# A nanobody interface on a ribonuclease P protein

The starting design is a 124-residue nanobody (VHH) that sits against a surface of helices and loops on the ribonuclease P protein component from Propionibacteriales. All structures and outcomes described here are computed, not measured.

Target sequence: MLPASHRLSSAADFQLAVRRGRRAGGPLVVVHLVTPNVDKATSSFSDPGFTDPVRVGFVVSRAVGPAVTRNRVKRRLRHLMRERVASLPVGSLVVVRAMSGAAGATYRDLGEALDRCLGRVVSS

Starting nanobody: EVQLVESGGGLVRAGGSLRLSCAASLRSSTLVIKAMGWFRQDPGKEREFVAAIDAITGDTSYPDSVKGRFTISKDNARNAVYLQMNNLKPEDTAVYYCAVLVSNSTTLSYKVYWGQGTQVTVSS

Structure prediction before any mutation:
């Protein structure tokens, strides 16, 4: 389960990620990522009482299905992202959108799709 | 869990150059380097930020006092960070410290590790 400290809850931050973020996607998921500049990482060196983790938000398209299905897909994506936040820059805002293919996808398929999208939005 | 080895300090004449190196040894596969940086400290003064690099994006940050003269770079394969210092001035004389911000992918916690420091002395 993704801890509460890593959950995106602000509508403004959702909008920021979708509007200003880098985007990658396919038939299962779309990922939006905003990375802060390195100044946030610099602050973490100076104040190891670190309080600005990666924040992850989820949007599940109506095309995924009825509410029970959408909630199941959202829970699976939240669990999969728990394992992946450590590999993102400090202070990133991430929005994961479930697409129509997500309802029929296996847990492994969703994880592989997330890995591909995250790799594409994280610049080298 | 993380050991840092710094090298490359020394005595140099004003206008000269030095290159500092810092290699990180990670004792666990759950550890992920998020950012790396350099700080410096004169005797009796506070530690001063010199340079930082986001280990994931490669974005860099410098204060005005060194911008244009110092360049931070990384080698992710070696878990190493470098500081190229050009056009050195007597006021650059200090002990230089490597710093590494590390995330634990299991606990989602962050910790800063510091090197022992290397002396840089710039004679006029």
């Amino acid at each position: 389960m993704l801890p509460a400290s890593h959950r995106l809850s602000s509508a403004a931050d959702f909008q920021l990620a979708v509007r200003r973020g880098r985007r990658a996607g396919g038939p299962l998921v779309v990922v939006h990522l905003v990375t802060p500049n390195v100044d946030k990482a610099t602050s973490s060196f100076s104040d190891p009482g670190f309080t600005d983790p990666v924040r992850v938000g989820f949007v599940v398209s109506r095309a995924v299905g009825p509410a029970v299905t959408r909630n199941r897909v959202k829970r699976r994506l939240r669990h999969l992202m728990r394992e992946r936040v450590a590999s993102l820059p400090v202070g990133s805002l991430v929005v994961v959108r479930a697409m129509s293919g997500a309802a029929g996808a296996t847990y492994r398929d969703l994880g592989e799709a997330l890995d591909r999208c995250l790799g594409r939005v994280v610049s080298s | 869990e993380v050991q840092l080895v710094e090298s490359g300090g020394g005595l140099v004449r004003a206008g000269g150059s030095l290159r500092l190196s810092c290699a990180a040894s990670l004792r666990s596969s759950t550890l992920v380097i998020k950012a790396m940086g350099w700080f410096r400290q004169d005797p009796g003064k506070e530690r001063e930020f010199v340079a930082a690099i986001d280990a994931i994006t490669g974005d860099t940050s410098y204060p005005d006092s060194v911008k244009g003269r110092f360049t931070i770079s990384k080698d992710n394969a070696r878990n190493a960070v470098y500081l190229q210092m050009n056009n050195l001035k007597p006021e650059d004389t200090a002990v230089y410290y490597c710093a590494v911000l590390v995330s634990n992918s299991t606990t989602l916690s962050y910790k800063v590790y510091w090197g022992q420091g290397t002396q840089v002395t710039v004679s006029s």

Numbering runs sequentially along each chain and follows no antibody scheme. Binder residues A35, F39, A99, L101 and V112 gather around target F45. In CDR1, K34 hydrogen-bonds to the target backbone at V85, A86 and L88. CDR2 reaches target D39, L88 and P89, while L108 in CDR3 lies against target P3, H6, R82 and V85. Each round mutates the incumbent, the best design so far.

## The loops facing target V38 and A86

Round 1 changes V to I at position 32 and D to S at position 59, where the original residues only graze target A86 and V38, respectively. Predicted affinity rises sharply, and the variant becomes the incumbent. I32 rests against target A86 and S87, while S59 contacts target V38 and hydrogen-bonds to its backbone. Binder S105 also gains a backbone hydrogen bond to target R82. Added nonpolar surface and a small, neutral hydrogen-bonding group may both help, but their contributions cannot be separated.

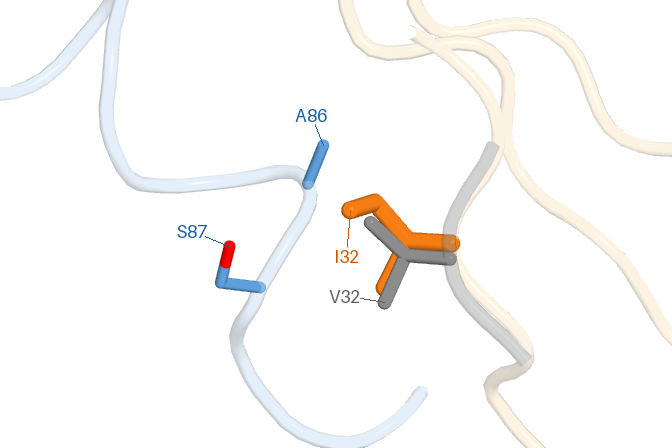
V to I at position 32 beside target A86 and S87, with the old side chain gray, the new one orange and target residues blue. These views use one predicted model apiece and draw its polar contacts as dashes; the text follows the consensus of the predictions, so the two can differ.

Round 2 combines I to E at position 53 with S to F at position 103. I53 has marginal contact with target V38, and S103 hydrogen-bonds to the backbone of target A86. The variant ranks far worse and is discarded. It cannot be placed reliably on the target, so contacts offer no explanation. The new charge could disturb CDR2, or the ring could be too large for the serine's site.

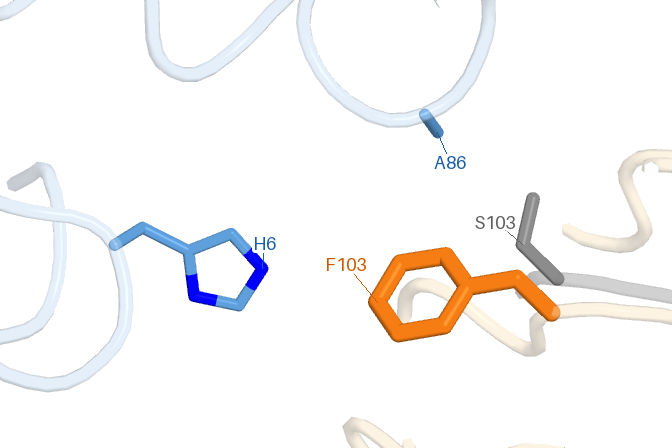
S to F at position 103, with the variant overlaid on the earlier pose near target H6 and A86.

Round 3 changes D to N at position 54, a CDR2 residue lying against target V38. The mutation is computed to be strongly unfavorable. The nanobody adopts a different pose, in which N54 has no stable contact with the target. Because the two side chains are similar in size, the lost negative charge is a plausible cause.

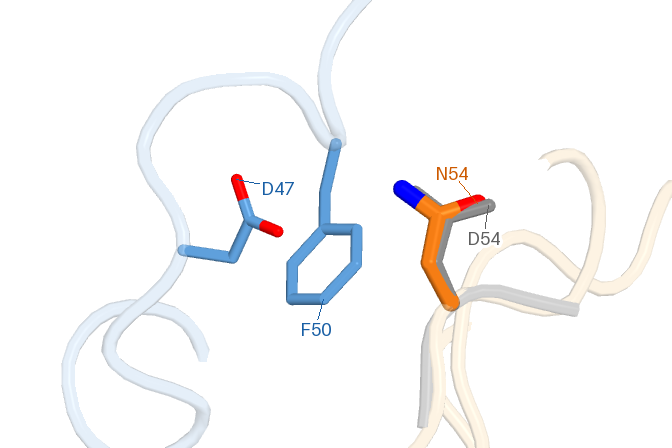
D to N at position 54, with the old binder overlaid on the new pose and target D47 and F50 drawn.

Round 4 introduces S to T at position 103 and S to A at position 105. S103 bonds to the backbone of target A86, and the backbone of S105 bonds to target R82. Predicted affinity is essentially unchanged, and the incumbent stays. T103 leans on A86, A105 only brushes R82 and A86, and both hydrogen bonds are gone, suggesting that neither is essential here.

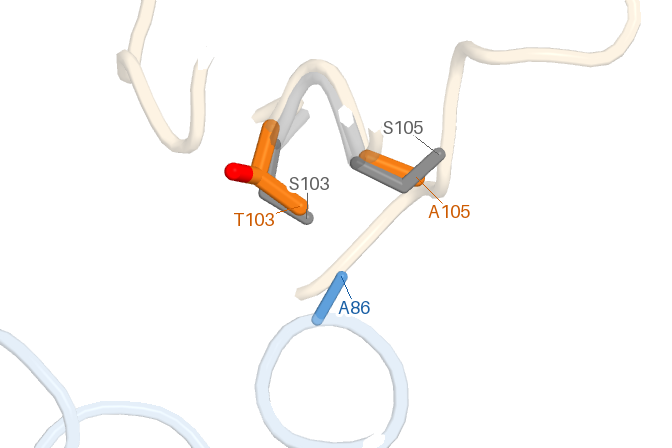
S to T at position 103 and S to A at position 105 near target A86.

In round 5, S to M at position 59 replaces the serine that touches target V38 and bonds to its backbone. The variant comes out behind in the prediction. M59 meets target N37 instead, and binder S61 loses its close fit against target D39. Methionine has no hydroxyl and probably reaches too far to reproduce the serine's interaction.

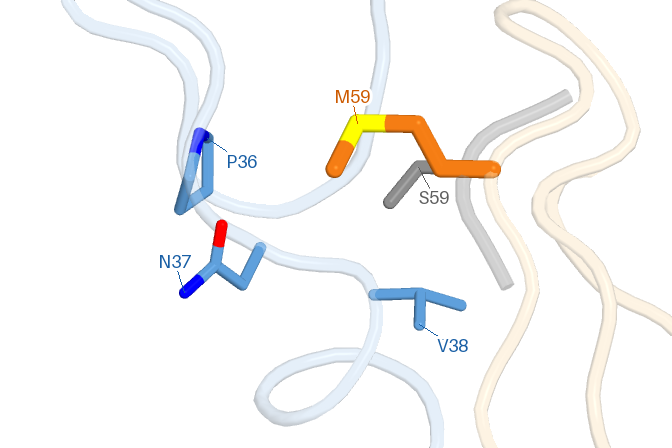
S to M at position 59 beside target P36, N37 and V38.

## Target F45 and the stretch from V85 to V90

Round 6 changes A to L at position 35, where the CDR1 alanine contacts target F45. This design ranks far better and takes over as incumbent. L35 reaches both A41 and F45 on the target, and binder S103 settles against target A86. Binder L101 leaves F45, and D54 loosens its contact with target V38. The leucine likely fills nonpolar space that a methyl group leaves open.

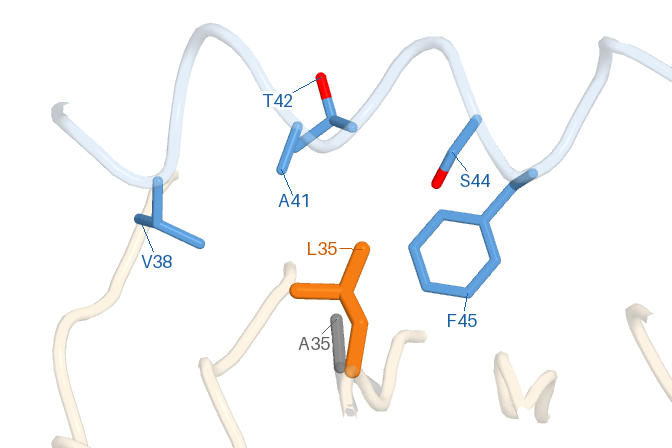
A to L at position 35 among target V38, A41, T42, S44 and F45.

Round 7 tests D to N at position 54 in this new background, where D54 only skims target V38, P89 and V90. Predicted affinity falls steeply. N54 sits against V38, while binder S103 loses its snug contact with target A86. These small shifts hardly explain so large an effect, which again points toward charge.

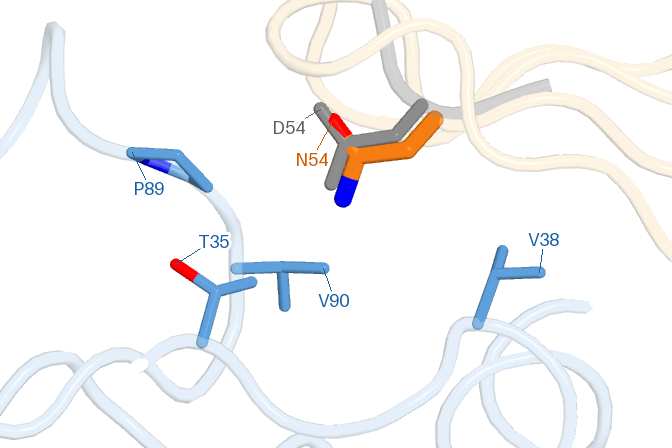
D to N at position 54 with target T35, V38, P89 and V90.

Round 8 makes the mutation K to F at position 34. The lysine forms a salt bridge with target D52, bonds to the target backbone at V85, A86 and L88, and touches A86 and V90. The result is far inferior by the score, so K34 stays. F34 lies along target S87, L88 and P89, and binder I32, I56 and T57 all lose contacts. A phenyl ring cannot donate hydrogen bonds, which probably leaves this stretch of backbone without a polar partner.

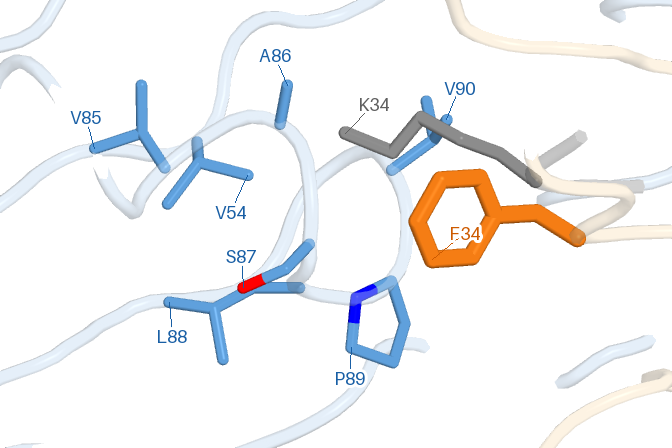
K to F at position 34 beside target V54 and the stretch from V85 to V90.

## The flanks of the F45 patch

Round 9 pairs S to I at position 61 with V to M at position 100. S61 touches and hydrogen-bonds to target D39, whereas V100 is at the fringe of target F45. The pair is computed to be unfavorable. I61 contacts target V38 and D39 without the hydrogen bond, and M100 remains peripheral. Placing a nonpolar group beside a carboxylate may be the cost, although the methionine could also contribute.

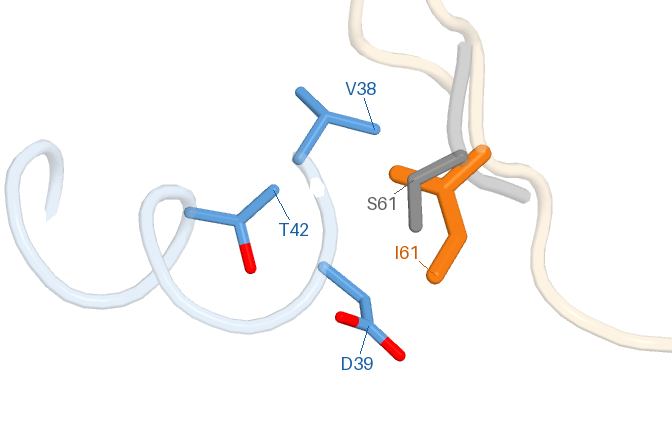
S to I at position 61 near target V38, D39 and T42.

Round 10 changes V to N at position 112, a CDR3 residue resting on target F45. The variant ranks about level with the incumbent and is not carried forward. N112 keeps that contact, bonds to the F45 backbone and reaches target P48. The cost of taking an amide out of water may offset these additions.

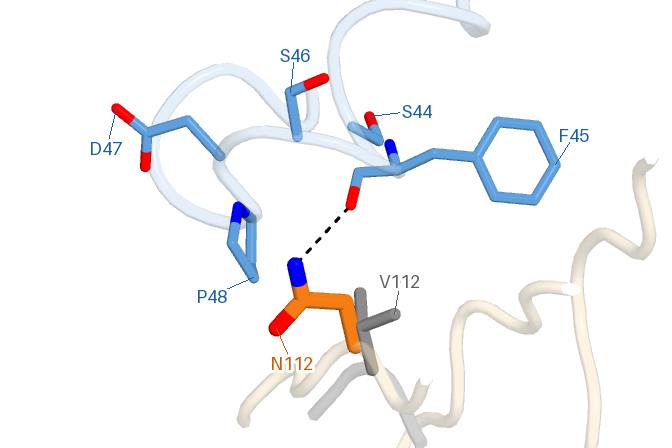
V to N at position 112 alongside target S44 through P48.

In round 11, the mutation is Y to L at position 110. In the incumbent, this tyrosine hydrogen-bonds to target H6 and lies against H6, T51 and D52. Predicted affinity falls. L110 still meets T51 and D52 and forms a main-chain hydrogen bond with the backbone of target F50, but it no longer reaches H6. Binder S103 also loses its bond to target A86. The site seems to suit the length and hydroxyl of tyrosine.

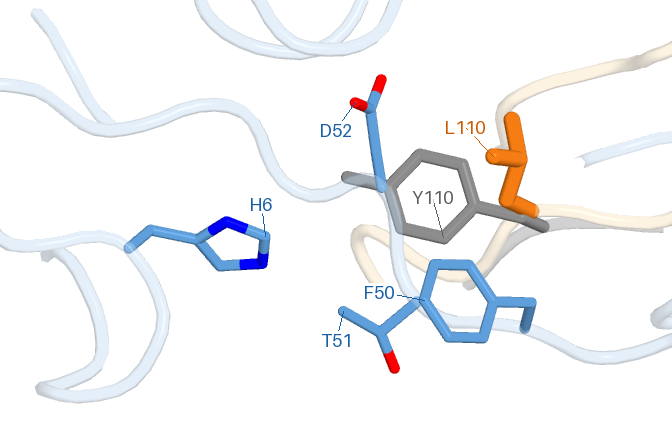
Y to L at position 110 with target H6, F50, T51 and D52.

Round 12 brings A to N at position 52 and L to I at position 101. Binder A52 lightly touches target T42 and F45, and L101 now rests on target F50. The variant comes out far behind in the prediction. N52 bonds to the F45 backbone and I101 contacts T42, F45 and F50, but binder T57, S59 and S61 lose contacts with target P89, V38 and D39. The local gains may come at the price of displacing CDR2, with neither mutation separately accountable.

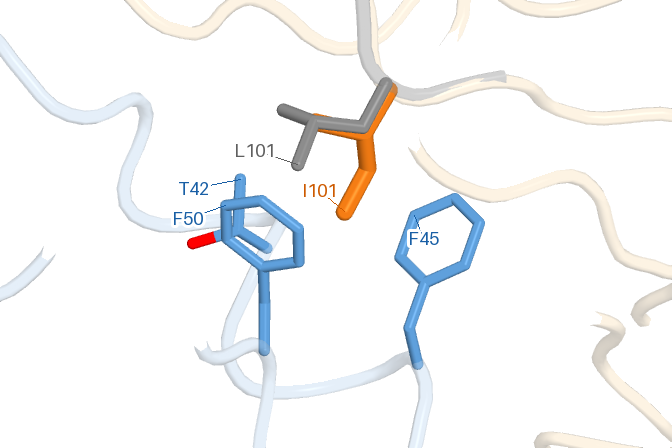
L to I at position 101 near target T42, F45 and F50, with the old binder overlaid on the new pose.

## Charged side chains across the interface

Round 13 changes D to Y at position 54 and S to R at position 59. D54 lies just within reach of target V38, P89 and V90, and S59 sits against V38. This combination ranks far worse. Y54 spreads over target T35, V38, A41 and P89 and bonds to the P36 backbone. R59 bonds to the backbone of target S124 but comes close to target R22, while binder I56 and T57 lose their hold on P89. Repulsion between the arginines, crowding and removal of the aspartate's charge are all possible causes.

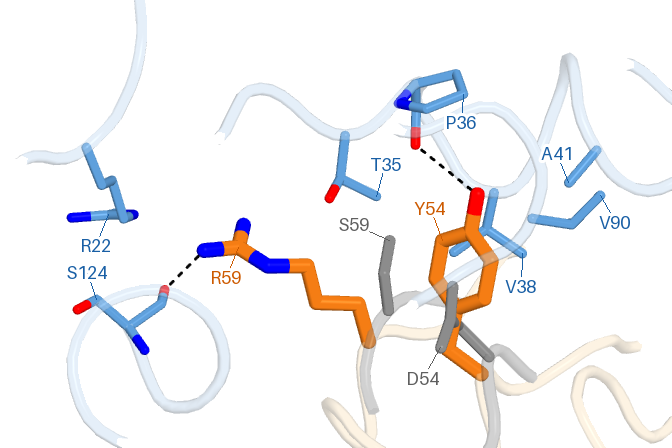
D to Y at position 54 and S to R at position 59 with target R22, T35, P36, V38, A41, V90 and S124.

Round 14 combines L to E at position 108 with Y to H at position 110. L108 contacts target P3, H6, R82 and V85, while Y110 bonds to H6 and also touches target T51 and D52. The variant is inferior by the score. E108 forms a salt bridge with R82 but gives up H6 and V85, and H110 retains only T51. The backbones of binder S105 and T106 also stop bonding to R82. The salt bridge apparently does not repay these combined losses.

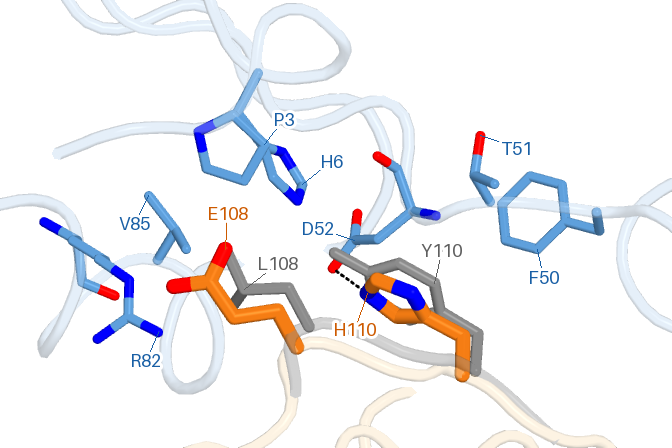
L to E at position 108 and Y to H at position 110 among target P3, H6, F50, T51, D52, R82 and V85.

Round 15 joins K to Q at position 34 with D to N at position 54. K34 has its salt bridge to target D52 and its bonds to the target backbone at V85, A86 and L88, while D54 grazes target V38, P89 and V90. Predicted affinity rises, and the variant becomes the incumbent. Q34 lacks the salt bridge but bonds to the backbone at A86, L88 and V90, and N54 lies against V38. Binder L35 and L101 gain contact with V90, and Y110 bonds to the backbone of target V54, although binder S61 loses its bond to target D39.

Because N54 is strongly unfavorable in the predictions that retain K34, the two binder positions appear coupled. One reading is that their opposite charges balance, so removing either alone is costly while removing both is acceptable. Q34 is not tested alone, so this remains an inference.

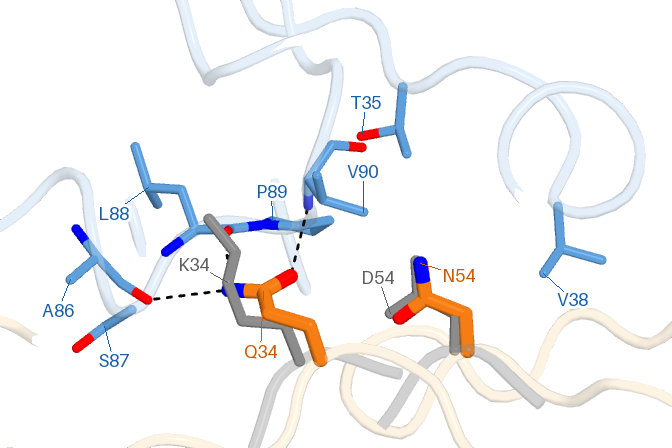
K to Q at position 34 and D to N at position 54 with target T35, V38 and A86 through V90.

## The resulting complex

The round 15 design is the best overall. It ranks far better than the start and has a confidently predicted interface. It carries I32 and S59 from round 1, L35 from round 6, and Q34 and N54 from round 15.

Final nanobody: EVQLVESGGGLVRAGGSLRLSCAASLRSSTLIIQLMGWFRQDPGKEREFVAAINAITGSTSYPDSVKGRFTISKDNARNAVYLQMNNLKPEDTAVYYCAVLVSNSTTLSYKVYWGQGTQVTVSS

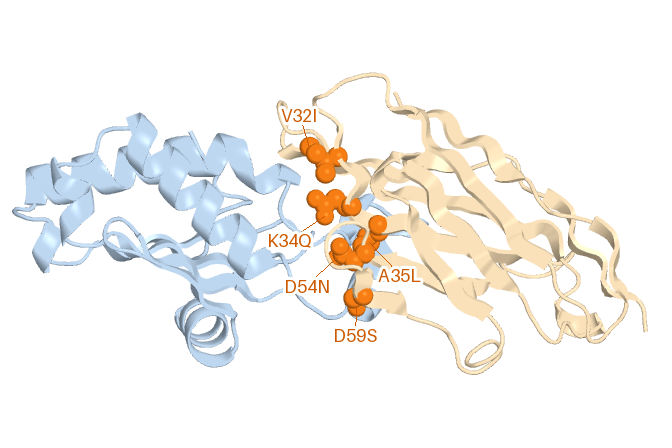
The whole final complex, with the target pale blue, the binder pale orange and side chains that differ from the start as orange spheres.

## What the target wants from a binder

The predictions favor a nonpolar enclosure for target F45, built from binder L35, F39, A99, V112 and W114, with leucine much preferred to alanine at position 35. They also favor a hydrogen-bond donor at binder position 34, facing the target backbone around A86 to V90. Binder positions 34 and 54 are best chosen together: glutamine with asparagine ranks highest, followed by lysine with aspartate.

Around this core, the favored binder has isoleucine at 32 beside target A86, and small polar residues at 59 and 61 beside target V38 and D39. It keeps leucine at 108 and tyrosine at 110, with the CDR3 backbone bonded to target R82. Binder positions 103, 105 and 112 tolerate the modest substitutions tried.

The predictions argue against phenylalanine at binder position 34, long side chains at 59, and removing the charge at 54 while K34 remains. They also disfavor variants that gain a local hydrogen bond or salt bridge while giving up much of the surrounding loop's contact with the target.